Researcher: The target is a DUF4298 domain-containing protein from Streptococcus: MSQETEHITQMEKQLTQQLMWLNVMEQQVRLGFEQLTRAEELFAYYGSQQWREHLALDEAGKLPSGLKRGVLSEDGIYNALLDYKELAEDLIALGQQMQEVLAKTADHA

The starting antibody Fv, numbered sequentially along each chain, is: VH: EVQLQQSGPELVRPGASMKISCKASGYTSTFLNMNWVKQSHGKNLEWIGLIMSYPDRASYNQKFKGKATLTVDKSSSTAYMELLSLTSEDSAVYYCARRYAESVDAFGFDYWGQGTTLTVSS VL: QAVVTQESALTTSPGETVTLTCRSSTGAVAEAHFPNWVQEKPDHLFTGLIGGTSNRAPGVPARFSGSLIGDKAALTITGAQTEDEAIYFCALYFNRTWVFGGGTKLTVL

Predicted starting complex, target first:
């Protein structure tokens, strides 16, 4: 109806969207901390002596035909490592930008 | 198989502090997250907070800030909750609870301790 | 402040399908609220059933399923058994806080 009513409605929509986004992100960050040990193990395995021994078994046809072995592919773990690096950089940048938003709006408190 | 073993029941005086432990067994991790829950009058559940072993940080229900302090010792796989300035309102059964760590899409309260009964009597 | 509401009591019979619901005072329950379902049996025996809308916890029988129905989270027990007589709690995640419902006492006769 009024411009005041339209503005309040727009801000209410944004509040709802922020609360839902925060809920998801808070849980994903908590899950991310749990993944650190698993990521360390996976990335240390890639190119290790054990990895090379397992690759040799695969090349010799000594692994079961139904075994999932994407970790032995040339690019499988490597591509995950690159994605992991990019995500880490994006999370740092996002965190810094969120802090800047808070700083820009702090004098309203 | 995961088990959460809590410390035994406690009878304490008003104004005292007390600490409840929750030891996780059957599970190895350098990372231990633990929720704490209060059950009043044998029915109502209230989430107290979550302690994370990394970055070693607790998140609290606002109602319990100043009442509860959550900590963790990941070397012993043990989480702790200290309750301060006890009153009869703090008499309840307290639980630790955690999610299934192998799931990337489950959150909350898959595994529960056996509960710790706290009685605050004058 | 958010209030989570459940039926106080429900009665069913062995072999029947029963649905428990979980409502939020803030509006429609969404996946971003991570609906959890927990079972309490006598002597304070708590077991997680559903950890985020529909994800069954390990070892939970398939007769337990979680979903969103309309504006509510739902726990459906398909083919109820006498050992399912228990109190069932839901929990929803809002603004860094888990909020439990008051619990539904399920009687199986």
């Amino acid at each position: 109806m009024s411009q005041e009513t339209e503005h309040i409605t727009q801000m209410e929509k944004q509040l709802t969207q922020q609360l839902m986004w925060l809920n998801v992100m808070e849980q994903q960050v908590r899950l991310g901390f749990e993944q650190l040990t698993r990521a360390e193990e996976l990335f240390a395995y890639y190119g290790s002596q054990q990895w090379r021994e397992h690759l040799a078994l695969d090349e010799a046809g000594k692994l079961p035909s139904g075994l999932k072995r994407g970790v032995l592919s040339e690019d499988g773990i490597y591509n995950a490592l690159l994605d992991y690096k990019e995500l880490a950089e994006d999370l740092i940048a996002l965190g810094q930008q969120m802090q800047e938003v808070l700083a820009k709006t702090a004098d309203h408190a | 198989e995961v088990q959460l073993q809590q410390s035994g029941p406690e009878l304490v005086r008003p104004g005292a502090s007390m600490k409840i432990s929750c030891k996780a067994s059957g599970y190895t991790s350098t990372f231990l997250n633990m929720n704490w829950v209060k059950q009043s009058h044998g029915k109502n559940l209230e989430w107290i907070g979550l302690i994370m072993s990394y970055p070693d940080r607790a998140s609290y229900n606002q109602k319990f800030k100043g009442k509860a302090t959550l900590t963790v010792d990941k070397s012993s796989s043990t989480a702790y909750m200290e309750l301060l300035s006890l009153t009869s309102e703090d008499s309840a059964v307290y639980y630790c609870a955690r999610r299934y760590a192998e799931s990337v899409d489950a959150f909350g309260f898959d595994y529960w301790g056996q509960g710790t009964t706290l009685t605050v009597s004058s | 402040q958010a209030v989570v509401t459940q039926e106080s009591a429900l009665t069913t019979s062995p072999g029947e399908t029963v649905t428990l619901t979980c409502r939020s005072s803030t509006g429609a329950v969404a996946e971003a609220h991570f609906p959890n379902w927990v079972q309490e049996k006598p002597d304070h025996l708590f077991t997680g059933l559903i950890g985020g809308t529909s994800n069954r916890a390990p070892g939970v029988p398939a007769r337990f399923s979680g979903s969103l129905i309309g504006d509510k989270a739902a726990l459906t027990i398909t083919g109820a058994q006498t050992e399912d007589e228990a109190i069932y709690f839901c929990a929803l995640y809002f603004n860094r806080t888990w909020v439990f419902g008051g619990g539904t006492k399920l009687t199986v006769l």

Modeller: All structures and effects on binding here are computed predictions, plausible perhaps, but not measured.

Researcher: Where does heavy-chain F31Y land relative to the starting design?

Modeller: Below it in predicted binding, so the mutation is dropped. In CDR-H1, F31 rests against target F33 and E34. Tyrosine adds only a hydroxyl to that ring, yet the variant cannot be placed reliably on the target, leaving no new contacts to explain the loss.

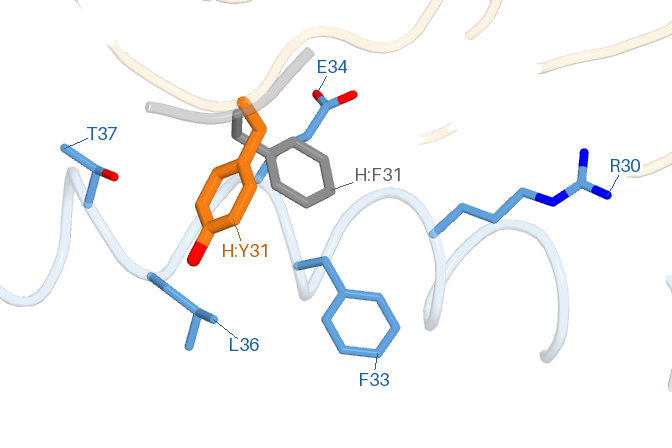
Heavy-chain F31Y, with the old side chain in gray, the new one in orange, and target R30, F33, E34, L36 and T37 in blue. Only one of the repeated predictions is pictured each time, with dashes for its possible hydrogen bonds; only those that persist from model to model count as bonds in the text.

Researcher: Does light-chain Y93H make a stronger binder or a weaker one?

Modeller: A weaker one, by prediction, and the starting design stays. Y93, in CDR-L3, lies against target N23 and Q27, hydrogen bonds to E26 and R30, and has a backbone hydrogen bond with N23. Histidine keeps the backbone bond and forms hydrogen bonds to target N23 and Q27, but gives up the packing and the links to E26 and R30.

Nearby, light-chain H33 gains contact with target M20, while light-chain R96 trades its salt bridge to target E26 for a backbone hydrogen bond. The smaller, more polar ring probably covers this stretch of helix less well.

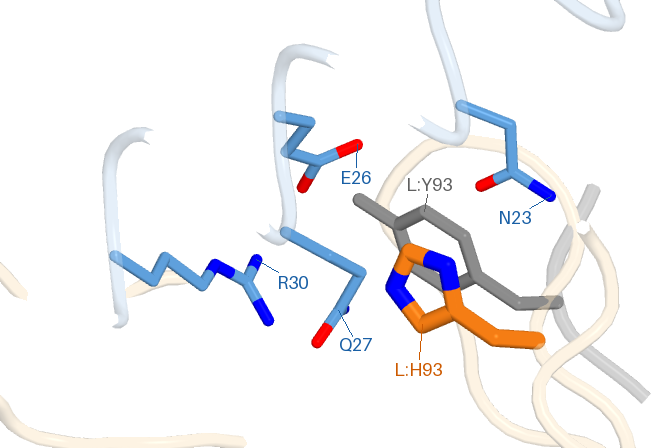
Light-chain Y93H beside target N23, E26, Q27 and R30.

Researcher: What's the verdict on light-chain Y93F?

Modeller: Favourable: predicted binding improves, and this becomes the best design so far. Removing the hydroxyl costs the hydrogen bonds to target E26 and R30, but the ring now presses against both, as well as N23 and Q27. The backbone bond to target N23 remains. Polar side chains have carbon-rich stems, and these seem to suit a large nonpolar ring better than an additional hydrogen-bonding group.

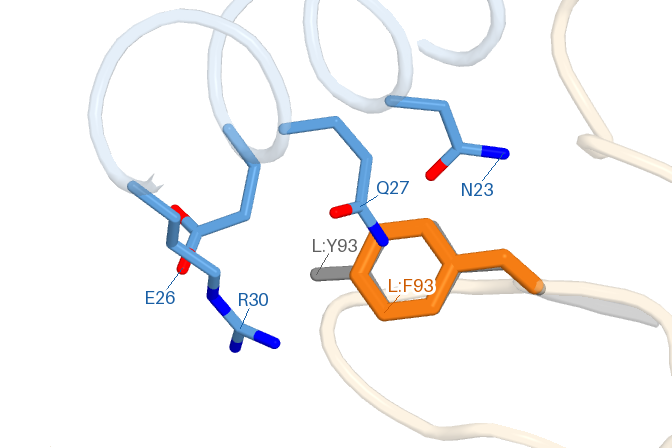
Light-chain Y93F with target N23, E26, Q27 and R30.

Researcher: Heavy-chain Y54K: good idea or bad idea for binding?

Modeller: Neither, really. Modelled binding holds about steady, so tyrosine stays. This CDR-H2 ring touches target F33 and L36, whereas lysine touches only L36. Elsewhere, light-chain A32 gains a backbone hydrogen bond with target N23, and heavy-chain F31 loses contact with target T37. The gains and losses may roughly cancel.

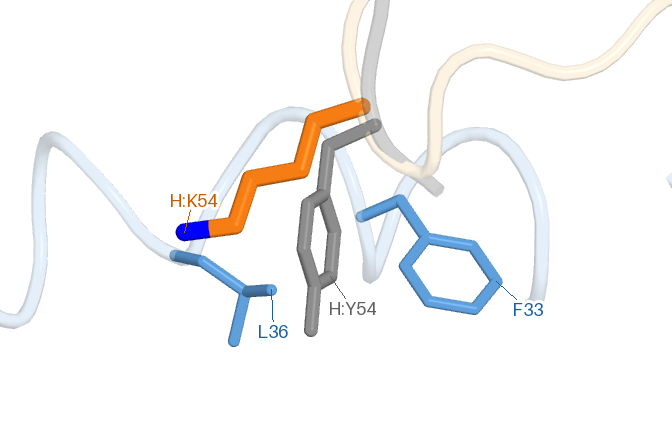
Heavy-chain Y54K near target F33 and L36.

Researcher: With light-chain F93 in place, where does heavy-chain F31Y land against the best design so far?

Modeller: Far below it in the predictions, and it is not kept. Here heavy-chain F31 sits against target E34, L36 and T37. The tyrosine variant again has no dependable bound arrangement, so the structural cause is unclear.

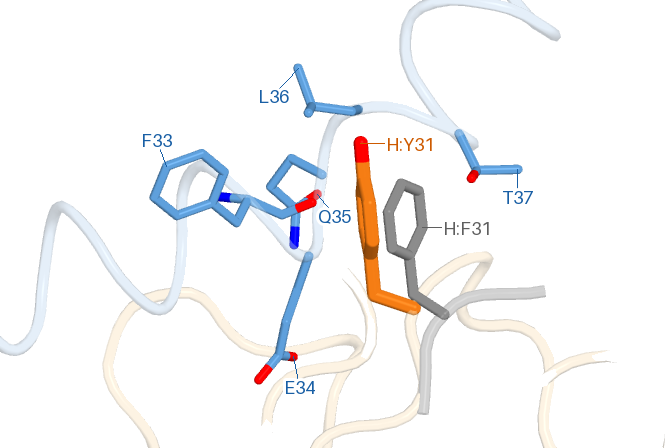
Heavy-chain F31Y, laid onto the earlier design's pose, with target F33, E34, Q35, L36 and T37.

Researcher: Is the heavy-chain V104L variant stronger or weaker?

Modeller: Neither; it is expected to bind about equally, and valine stays. Both side chains at this CDR-H3 position meet target L31, so the extra carbon apparently adds little to an existing hydrophobic contact. The variant also gains the backbone bond between light-chain A32 and target N23, and loses the contact between heavy-chain F31 and target T37.

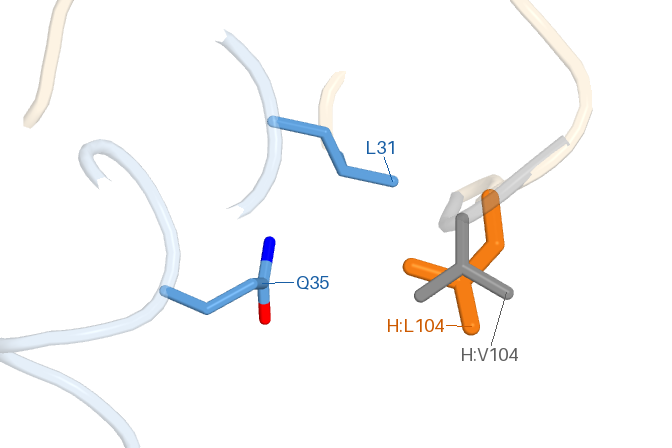
Heavy-chain V104L beside target L31 and Q35.

Researcher: What's the verdict on heavy-chain L50N?

Modeller: Very unfavourable, with much weaker predicted binding, so leucine is retained. L50, in CDR-H2, leans on target R30, and asparagine replaces that packing with a hydrogen bond. Other heavy-chain contacts disappear too: F31 against target T37, R99 packing against target E34, and the E102 salt bridge to target R38. The new bond probably cannot repay the loss of nonpolar cover and the wider loosening.

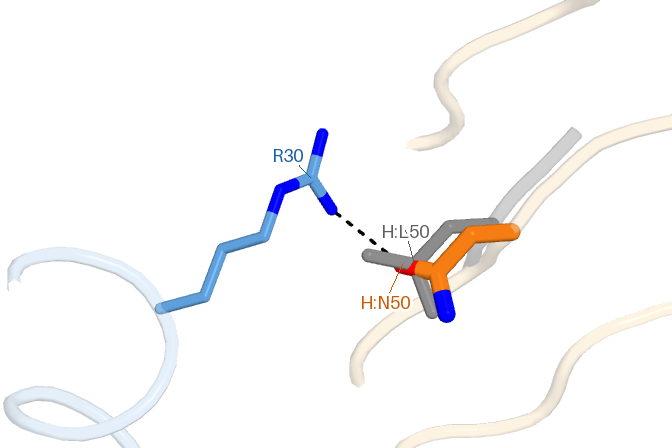
Heavy-chain L50N next to target R30.

Researcher: Is light-chain F93G a good or bad idea for binding?

Modeller: A bad idea; computed binding drops sharply, and F93 stays. Glycine removes the ring that spans target N23, E26, Q27 and R30, and no trustworthy placement emerges for the variant. Lost packing is a likely cause, perhaps along with a more flexible loop.

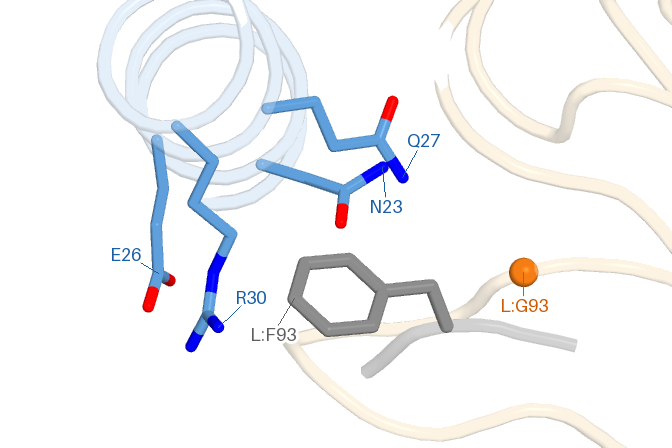
Light-chain F93G with target N23, E26, Q27 and R30.

Researcher: How does heavy-chain Y54W compare with the best design so far?

Modeller: About on par in predicted binding, so it is not adopted. Tryptophan lies against target F33 and L36 just as tyrosine does. The larger ring finds no new partner, which suggests that extra aromatic surface has little to offer here.

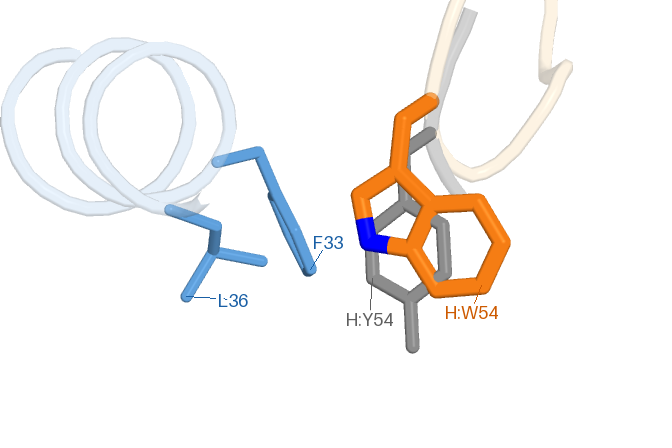
Heavy-chain Y54W near target F33 and L36.

Researcher: Which better describes heavy-chain L32V, a stronger binder or a weaker one?

Modeller: A stronger binder, as modelled, and the mutation is carried forward. L32, in CDR-H1, has no consistent contact with the target, and valine only grazes target E34. Its heavy-chain neighbour N33, however, gains a hydrogen bond to the backbone of target R30 and a backbone hydrogen bond with E34. Heavy-chain S59 also picks up a hydrogen bond to target R30, though heavy-chain R99 loses its packing on target E34.

The benefit therefore looks indirect: a shorter, beta-branched side chain may settle the loop so that other residues bond better.

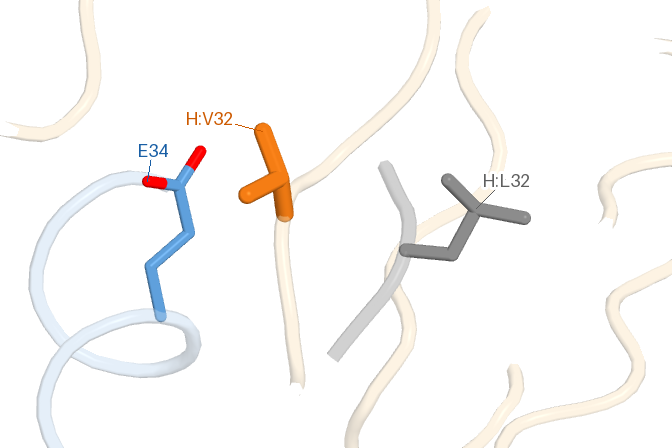
Heavy-chain L32V beside target E34.

Researcher: And the verdict on heavy-chain E102D?

Modeller: Strongly unfavourable: predicted binding is far weaker, and glutamate stays. E102, in CDR-H3, forms a salt bridge with target R38. Aspartate has the same charge but is one carbon shorter, so it may struggle to reach. That remains an inference, because the variant's position on the target is uncertain.

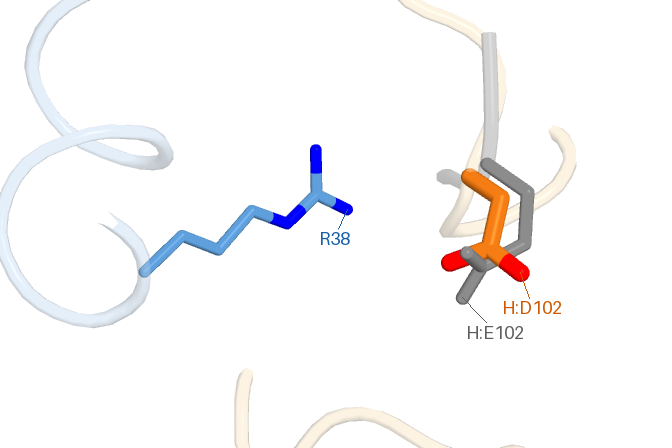
Heavy-chain E102D with target R38.

Researcher: Light-chain F93V: good or bad for binding?

Modeller: Bad; expected affinity falls a long way, so phenylalanine is kept. Its ring covers target N23, E26, Q27 and R30, while the valine variant yields no reliable complex. Taken with histidine, glycine and tyrosine, this suggests that the site needs a side chain that is broad as well as nonpolar.

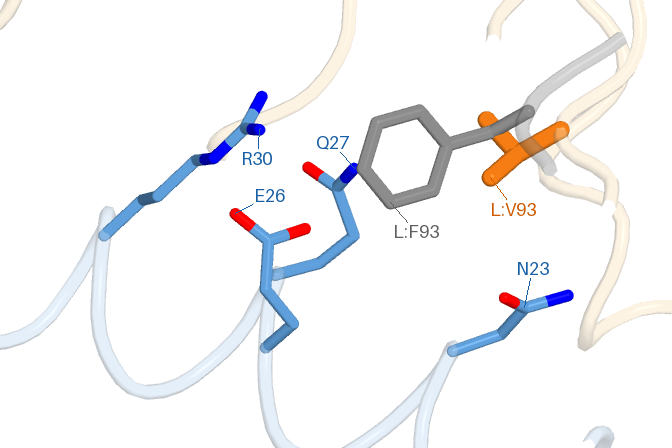
Light-chain F93V alongside target N23, E26, Q27 and R30.

Researcher: Where does a step combining heavy-chain F31Y, Y54K and P55V land?

Modeller: Above the best design so far in predicted binding, and all three mutations are kept. Going into this step, heavy-chain F31 has no persistent target contact; Y31 now rests on target E34 and T37 and hydrogen bonds to R38. Heavy-chain Y54 by now touches only target L36; K54 keeps that contact and adds a hydrogen bond to target T37 and a salt bridge with E40. In CDR-H2, V55 meets target F33 as proline does.

Researcher: How does that fit with F31Y and Y54K on their own?

Modeller: In earlier backgrounds, F31Y is predicted to hurt and Y54K to change little. Replacing proline might let CDR-H2 adjust, or heavy-chain V32 might position CDR-H1 differently. No variant separates these possibilities, so the credit belongs to the combination.

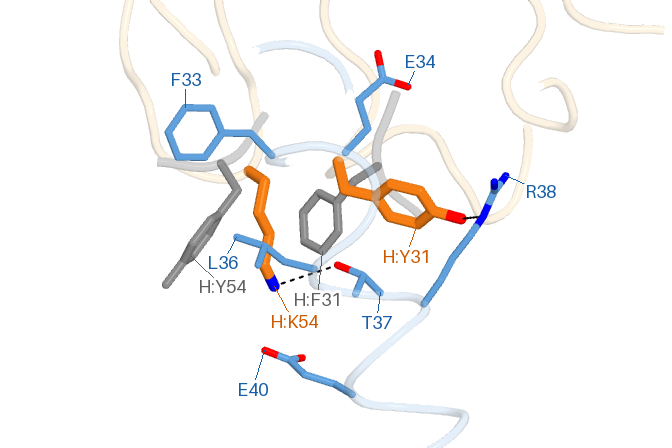
Heavy-chain Y54K and F31Y with target F33, E34, L36, T37, R38 and E40.

Researcher: Does light-chain P35A give a stronger or a weaker binder?

Modeller: A weaker one, the prediction says, so proline stays. Neither residue at this CDR-L1 position makes lasting contact with the target, so the contacts do not explain the result. Proline's rigidity may help to position light-chain F34, which lies against target V24 and Q27.

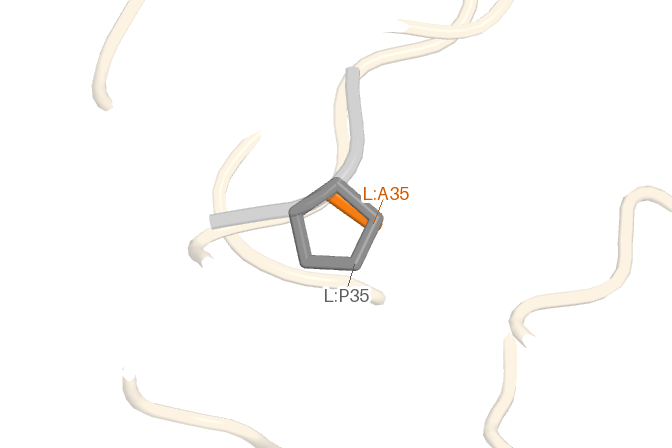
Light-chain P35A, with no target residue close enough to be drawn.

Researcher: What's the verdict on heavy-chain M52L?

Modeller: Neutral. Computed binding is essentially unchanged, and methionine stays. Either side chain at this CDR-H2 position nestles against target R30 and F33, so a nonpolar residue of similar size seems sufficient.

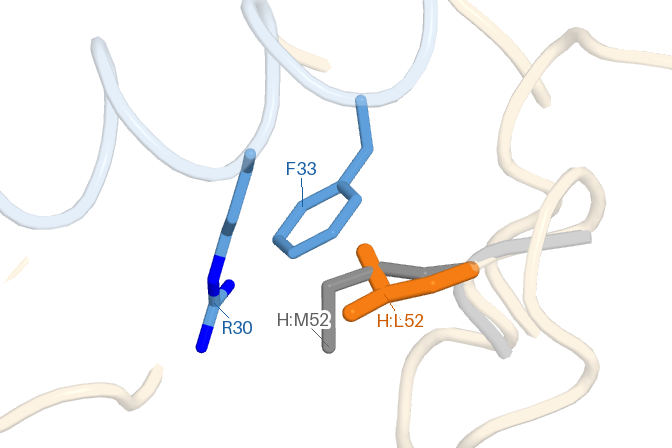
Heavy-chain M52L beside target R30 and F33.

Researcher: Which design comes out best overall?

Modeller: The one carrying heavy-chain F31Y, L32V, Y54K and P55V with light-chain Y93F. It is predicted to bind far better than the start, with moderate confidence in the modelled interface.

Its sequence is: VH: EVQLQQSGPELVRPGASMKISCKASGYTSTYVNMNWVKQSHGKNLEWIGLIMSKVDRASYNQKFKGKATLTVDKSSSTAYMELLSLTSEDSAVYYCARRYAESVDAFGFDYWGQGTTLTVSS VL: QAVVTQESALTTSPGETVTLTCRSSTGAVAEAHFPNWVQEKPDHLFTGLIGGTSNRAPGVPARFSGSLIGDKAALTITGAQTEDEAIYFCALFFNRTWVFGGGTKLTVL

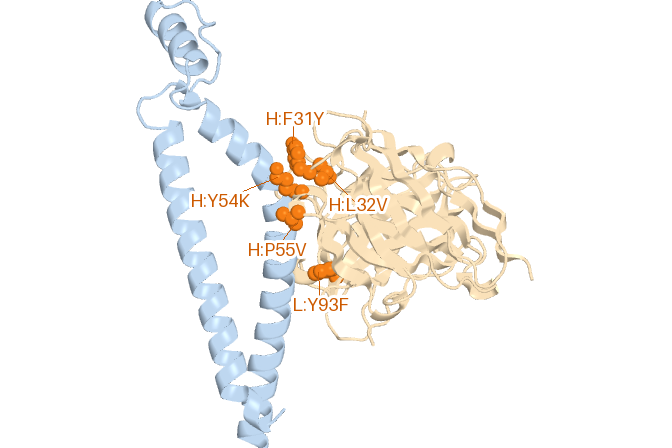
The whole final complex, with the target in pale blue, the binder in pale orange, and side chains that differ from the start as orange spheres.

Researcher: So what does this target want from a binder?

Modeller: The predictions favour nonpolar cover along its helical surface, even over polar residues. The clearest case is phenylalanine at light-chain 93, across target N23, E26, Q27 and R30. Heavy-chain L50 covers target R30, and methionine or leucine at heavy-chain 52 covers R30 and F33. Light-chain F34 and heavy-chain F107 add rings around target Q27, though neither is varied here.

They also favour polar partners that can reach the target's charges. Heavy-chain E102 pairs with target R38, heavy-chain R99 and N33 with target E34, and light-chain R96 with target E26. Valine at heavy-chain 32 appears to support the nearby hydrogen bonds. With it in place, heavy-chain Y31, K54 and V55 are favoured as a set, extending the polar contacts to target E40.

The predictions argue against a small or more polar residue at light-chain 93, asparagine at heavy-chain 50, a shorter acid at heavy-chain 102, and alanine in place of light-chain P35. Extra bulk at heavy-chain 54 or 104 brings no expected gain, and heavy-chain Y31 is disfavoured in the designs that lack its accompanying heavy-chain mutations.